Designing a minibinder for a DUF3368 protein

The target was a DUF3368 domain-containing protein from Planctomycetota, possibly a single domain of it. Its largely helical site combined an aliphatic patch with tryptophans flanked by positively charged residues.

Target sequence: MKKFQFLLLDAGPIIKLFELGIWNDFIKRCDVTISRTVANQAKHASQEFEDIRIDLKPYEKQDLIRIVDVELSIVKTFYDKFDLLYEVIIHPGEKETLAFLCDSSESWQVCAADGAVFRVLGLLGKSGQGISLEEVLKEIGLSRKLEWKYSKRFREKWTHQGQIDSIQNQGQQ

Starting binder, 78 residues: MTREERLYNIKLTYALRHASLHNEIDKIDKAMFITEEEGGEGAEEKLAKLQALKEEYQQKVIQNDENKAKDLIEFFSQ

Structure prediction before any mutation:
């Protein structure tokens, strides 16, 4: 039976799952949602001299994954409230994914490999909504040895930094 | 350059420095993660050196934050 009913994937984990050759097994075991921008990022990144070909459209057409579009107004409204530092460190697909998560009434989790994603979640008091690829793979029985940025420890480190950011912003008033 | 542009440039300068310093800290954290995974003789000594380097960069983040505060105070005193 599938795990993780409300799971958003960022581009890094998608690329890694294809690189490991476990994408098809992964989407059989997880209900996966991906923003359109992130799907495009994964496709473009696969063109940088990798043996990896990534096109998520066939999977969407077969209802194996869900690709969502996020209205620009939702993204803009979300990011109007952040300090300039966060605008500098957050990539476009990450902005879209985080805006979707925060606008939804559902308790989404986002699986990412970029510290900025986990840092924003820590800043917003949503520390439990970040999950590393290591953690997802362990839960679904597809554990692999993974780099630092896919580890639980990476997620914890950057989430903690976001919590520190929240305290410092209040202290600077 | 307008006053608004000068303020934006101050904030941008320190935001970029802050991000760069945290990227260096993340490289050190990655090196510590790899060292712990490999283990072996000398791992404990290497981890201690990496921890010391990390603390050096953490002090640079603190100094950057203090320099930002100083520049902003000076800016708004004009």
């Amino acid at each position: 039976m599938k795990k993780f009913q409300f799971l958003l994937l960022d581009a890094g984990p998608i690329i890694k799952l294809f690189e490991l050759g476990i994408w098809n097994d992964f989407i059989k075991r997880c209900d996966v949602t991906i923003s359109r921008t992130v799907a495009n990022q994964a496709k473009h990144a696969s063109q940088e001299f990798e043996d990896i070909r990534i096109d998520l459209k066939p999977y969407e057409k077969q209802d194996l994954i869900r690709i969502v579009d996020v209205e620009l107004s939702i993204v803009k409204t979300f990011y109007d409230k952040f300090d300039l530092l966060y605008e500098v460190i957050i990539h476009p697909g990450e902005k879209e994914t985080l805006a979707f998560l925060c606008d939804s009434s559902e308790s989404w989790q986002v699986c990412a490999a970029d510290g900025a994603v986990f840092r924003v979640l820590g800043l917003l008091g949503k520390s439990g909504q970040g999950i590393s690829l290591e953690e997802v793979l362990k839960e679904i029985g597809l554990s692999r040895k993974l780099e630092w940025k896919y580890s639980k420890r990476f997620r914890e480190k950057w989430t903690h930094q976001g919590q520190i950011d929240s305290i410092q912003n209040q202290g600077q008033q | 350059m307008t006053r608004e542009e000068r303020l934006y440039n101050i904030k941008l300068t320190y935001a970029l420095r802050h991000a760069s310093l945290h990227n260096e800290i993340d490289k050190i954290d990655k090196a510590m993660f790899i060292t712990e995974e490999e283990g072996g003789e000398g791992a404990e000594e290497k981890l201690a050196k990496l921890q010391a380097l990390k603390e050096e960069y953490q002090q640079k983040v603190i100094q950057n934050d203090e320099n930002k505060a100083k520049d902003l105070i000076e800016f708004f005193s004009q």

The binder's first helix ran from the target's L84, L85 and V88, past R119, to W158, K157, W148 and R153. All structures and outcomes here were computed, and none was checked by experiment. Each mutant was compared with the reference, the best design so far. Replaced residues always belong to the binder, and their contact partners to the target.

1. K11L/H22V/F33M. K11 grazed L84, H22 rested on W158 and Q161, and F33 lay against W148, S151 and R153. Predicted binding was sharply reduced, and no reliable pose emerged. Removing two rings beside the target's tryptophans may have cost important packing.

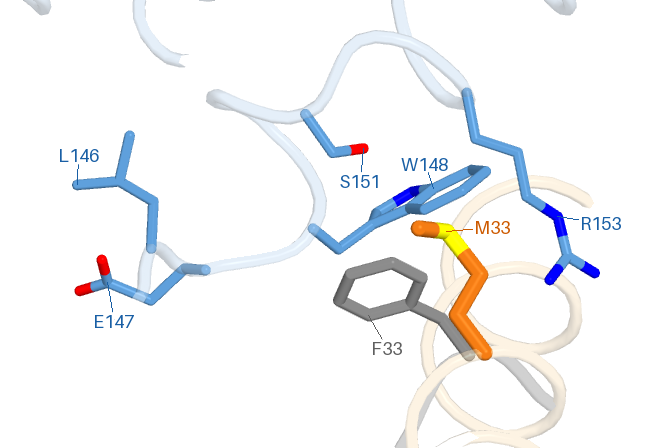
F33M overlaid on the reference pose near W148, S151 and R153, with the old side chain gray, the new one orange and target residues blue. Throughout, dashed lines are the polar contacts of just the one model drawn; only those that persist from model to model count as bonds in the text.

2. K11M/D29E/F33R. Alongside K11 and F33, this changed D29, which touched W148 and formed a salt bridge with K157. The mutant ranked far worse and could not be placed with confidence. Arginine at 33 may have been repelled by the target's R153.

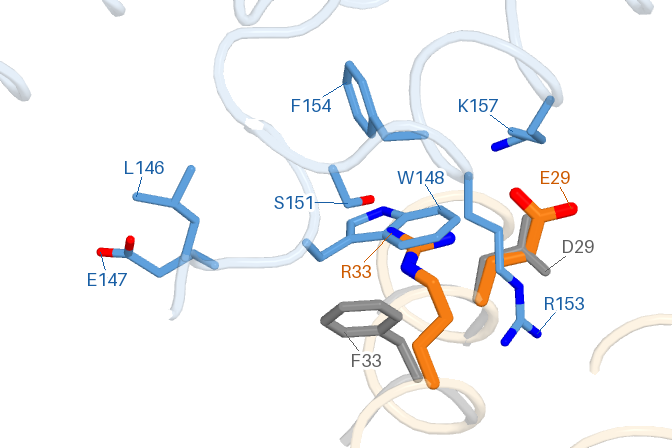
F33R and D29E on the reference pose, near target W148, R153 and K157.

3. Y8R/H22R/D26N. Y8 leaned on L84 and H22 on W158 and Q161, while D26 hydrogen-bonded to W148 and W158 and paired with K157. The predicted loss was large, leaving the pose uncertain. Removing an acid and adding two arginines probably suited this basic site poorly.

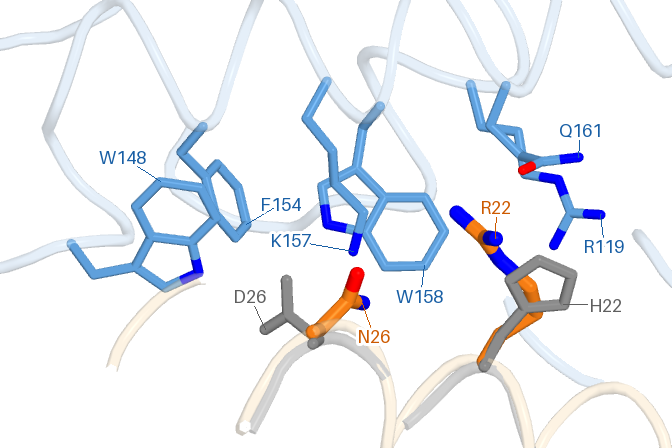
D26N and H22R on the reference pose, near target K157, W158 and Q161.

4. D26E/F33M/E37Q. D26 and F33 both contacted W148, whereas E37 only brushed K145. This mutant strongly underperformed in silico, with no dependable pose. Glutamate kept the charge at 26, but its extra length may have spoiled the hydrogen bonds, and losing the F33 ring could have mattered as much.

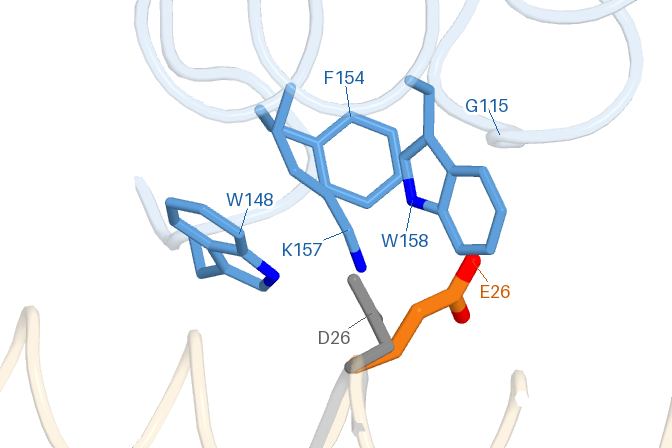
D26E on the reference pose, near target W148, K157 and W158.

5. I25D/D29E/F33E. I25 skimmed K157, D29 paired with it, and F33 covered W148, S151 and R153. Predicted binding was greatly reduced, and the placement was unclear. Extra acids near a basic surface apparently could not substitute for the original fit.

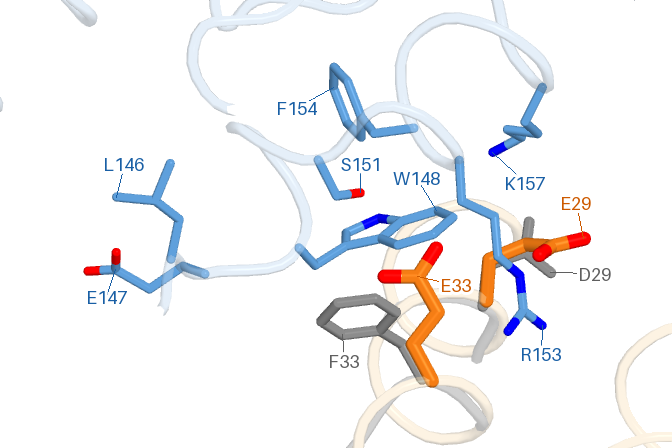
F33E and D29E on the reference pose, near target W148, R153 and K157.

6. Y8I/F33L/E37M. Y8 met L84 at one end of the interface, while F33 met W148 and E37 grazed K145 at the other. The mutant ranked much worse and lacked a credible pose. All three new residues were hydrophobic, suggesting that shape mattered beyond greasiness alone.

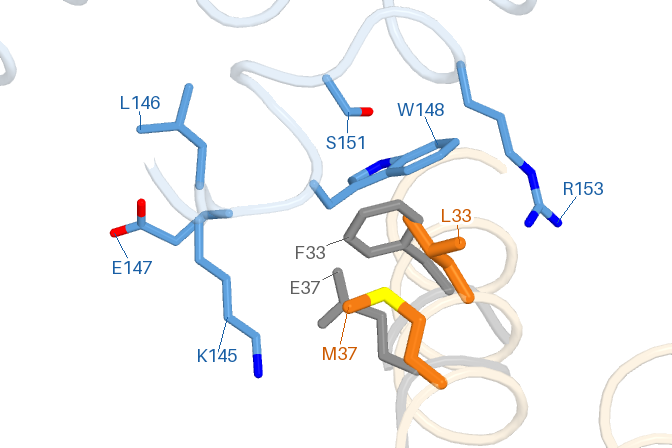
F33L and E37M on the reference pose, near target K145, W148 and R153.

7. K11R/H18G/F33S. K11 brushed L84, H18 touched L85 and hydrogen-bonded to R119, and F33 sat against W148. The set was predicted to be highly deleterious. No reliable complex resulted, plausibly because glycine and serine were too small to replace the lost contacts.

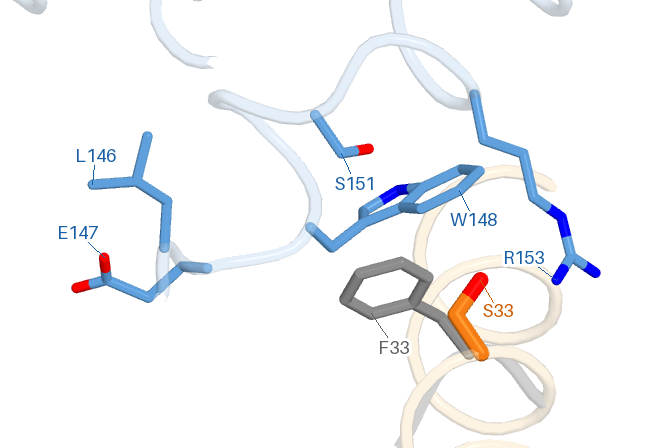
F33S on the reference pose, near target W148, S151 and R153.

8. K30Q/E37Q/K70R. K30 lay on W148, E37 grazed K145, and K70, on the second helix, had no lasting target contact. Predicted binding was improved, and this became the reference. Q30 still met W148, Q37 and R70 made no consistent contact, and the binder's A15 gained packing against L84. Removing a positive charge near the basic patch may have helped, though the contacts did not clearly explain the gain.

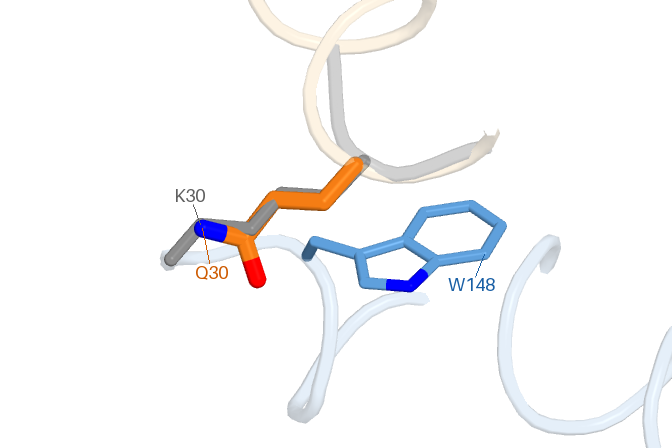
K30Q beside target W148.

9. L16F/D26P/D29E. L16 rested on V88, and both aspartates engaged W148 and K157. A large predicted loss followed, with no trustworthy pose. Proline lacks aspartate's hydrogen-bonding side chain and probably also distorted the helix.

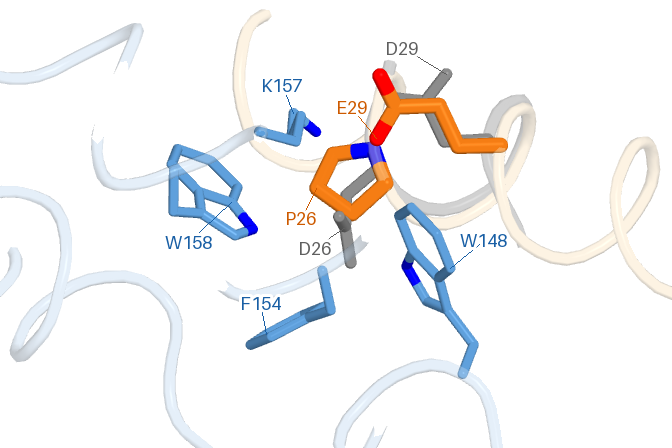
D26P and D29E on the reference pose, near target W148, K157 and W158.

10. Y8R/K11L/E36D. Y8 and, faintly, K11 touched L84, while E36 formed a salt bridge with R153. This mutant ranked far worse, and its placement was uncertain. Arginine may have been a poor partner for L84, or aspartate too short to reach R153.

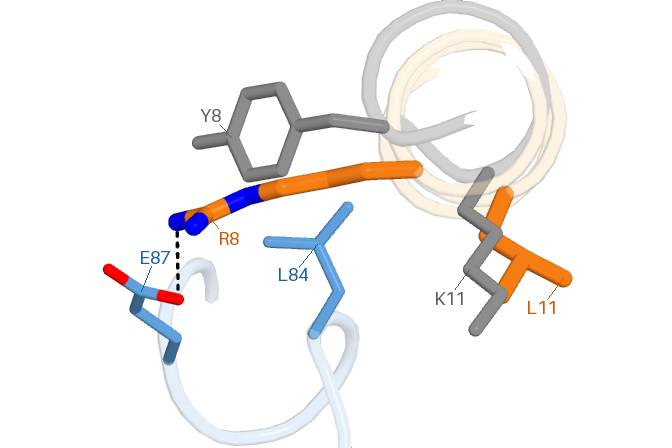
Y8R and K11L near target L84 and E87.

11. H18D/A19M/D29E. H18 contacted L85 and R119, A19 skimmed L85 and I89, and D29 met W148 and K157. The mutant underperformed in silico. D18 formed a salt bridge with R119, M19 reached I89 and E29 kept its bridge to K157, but the binder's A15 lost L84. These mostly reasonable contacts did not readily explain the loss, although a charge against L85 may have been costly.

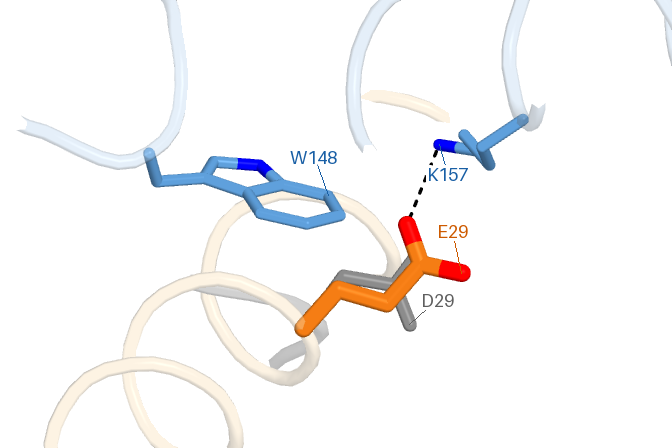
D29E beside target W148 and K157.

12. K11Q/L16M/F33G. K11 and L16 faced L84 and V88 respectively, and F33 lay on W148, S151 and R153. Predicted binding was severely reduced, without a dependable pose. Glycine removed the side chain at 33 entirely, likely leaving a gap and loosening the helix.

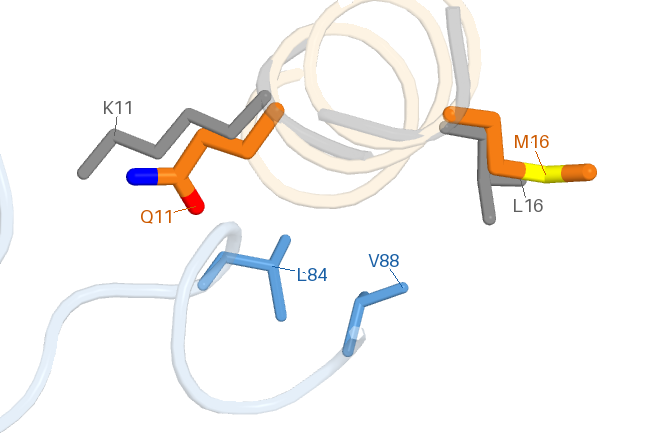
L16M and K11Q on the reference pose, near target L84 and V88.

13. A15P/L16D/I25L. A15 nestled against L84 and L85, L16 touched V88, and I25 brushed K157. The combination was predicted to be strongly deleterious, and the binder could not be reliably placed. A proline within the helix and a charge facing valine probably both suited the aliphatic patch badly.

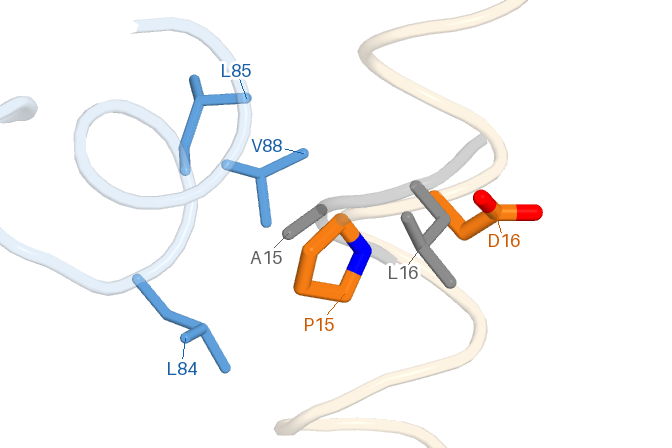
A15P and L16D on the reference pose, near target L84, L85 and V88.

14. H18N/L53S/D65L. H18 engaged L85 and R119. On the second helix, L53 had no persistent target contact and D65 only grazed Q170. This mutant outperformed the reference in silico and took its place. N18 kept both partners, L65 settled against Q170, and the binder's K68 gained a hydrogen bond to Q170, although its L12 lost L84 and its A15 lost L85. Recruiting the second helix may explain the gain, but no replacement was tested alone.

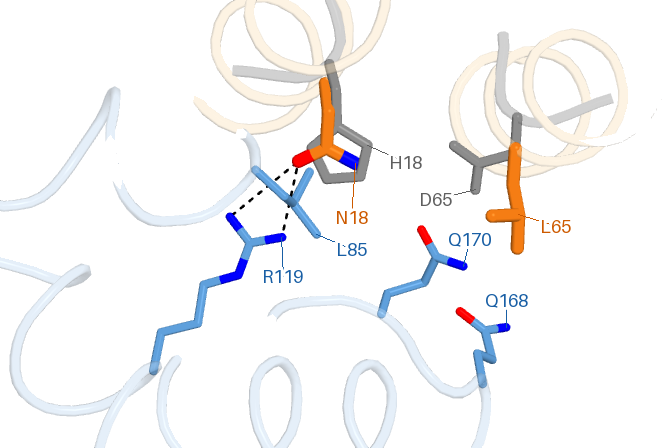
H18N and D65L with target L85, R119, Q168 and Q170.

15. D26Q/D29I/E36R. D26 and D29 formed salt bridges with K157, and E36 with R153. The result was a large predicted loss and an unresolved pose. Removing all three acids, and setting an arginine opposite R153, likely destroyed the charge complementarity.

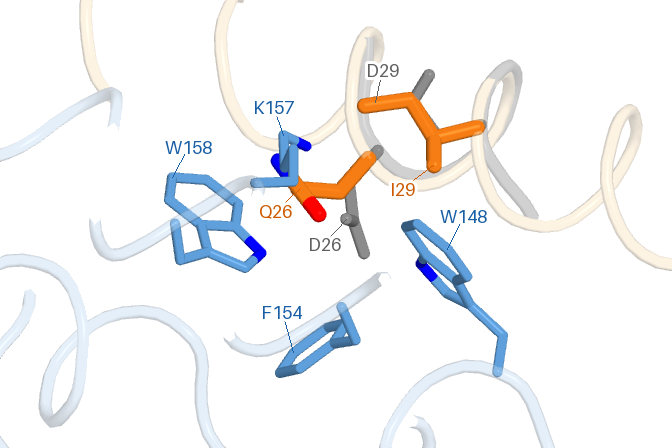
D26Q and D29I on the reference pose, near target W148, K157 and W158.

16. Y8A/K11Y/H22F. Y8 leaned on L84, K11 skimmed it, and H22 rested on W158 and Q161. The mutant ranked far worse. F22 kept those partners and added R119, but A8 made no stable contact and Y11 merely brushed Q172. The binder's A15, L16 and N18 lost L84, V88 and L85 respectively, suggesting that this end of the helix had lost its hold on the aliphatic patch.

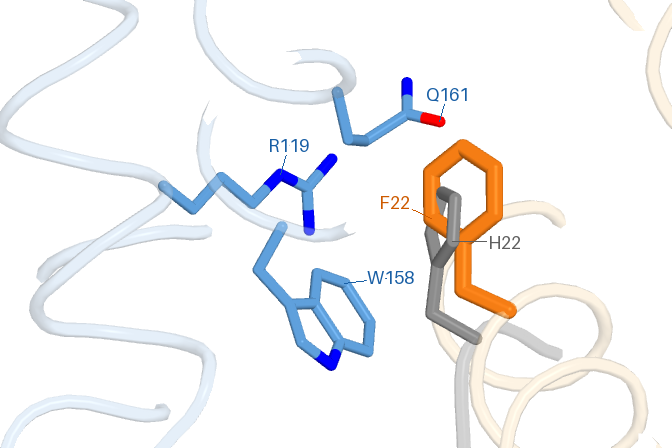
H22F among target R119, W158 and Q161.

17. A19I/D26N/Q30R. A19 grazed I89, D26 linked W148, K157 and W158, and Q30 lay on W148. Predicted binding was greatly reduced, with no credible pose. Neutralizing 26 while returning a positive charge to 30 probably disfavored the surface around K157.

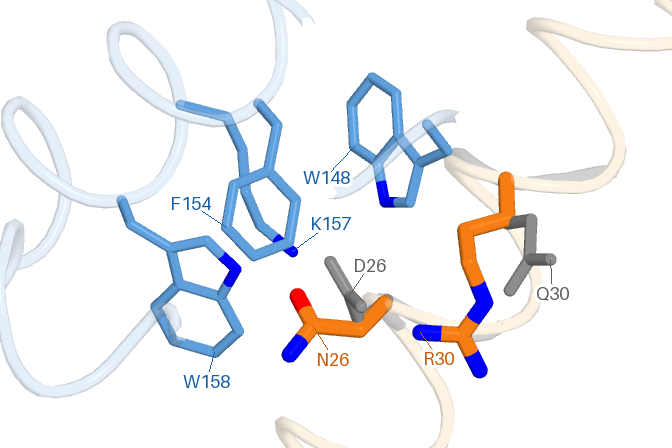
D26N and Q30R on the reference pose, near target W148, K157 and W158.

The best design was mutant 14, carrying H18N/K30Q/E37Q/L53S/D65L/K70R. It ranked far better than the start, and its interface was predicted with confidence.

Final sequence: MTREERLYNIKLTYALRNASLHNEIDKIDQAMFITEQEGGEGAEEKLAKLQASKEEYQQKVIQNLENKARDLIEFFSQ

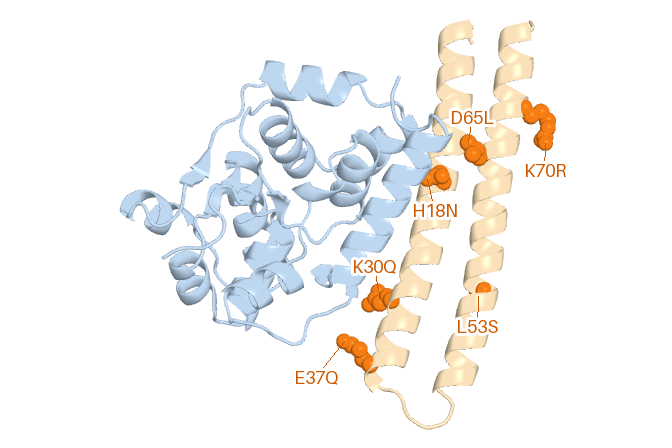
The final complex, with the target pale blue, the binder pale orange and side chains that differ from the start as orange spheres.

The predictions favored a binder helix presenting acids and rings to the target's basic, tryptophan-rich surface. D26 linked both tryptophans and K157, D29 also paired with K157, and E36 paired with R153, while F33 covered W148 and H22 lay on W158. At the other end, Y8, a small A15 and a hydrophobic L16 covered L84 and V88. Every mutant that changed one of these residues ranked worse, though always with other replacements present, so their individual importance remained an inference.

There was room for neutral polar side chains at 18 and 30, where asparagine kept the hydrogen bond to R119 and glutamine stayed against W148. The best design also reached the target's Q170 through L65 and K68 on its second helix. Overall, the predictions favored keeping the acids and rings intact, and avoiding added positive charge near K157 and R153, new charges against the aliphatic patch, and proline or glycine in the contact helix.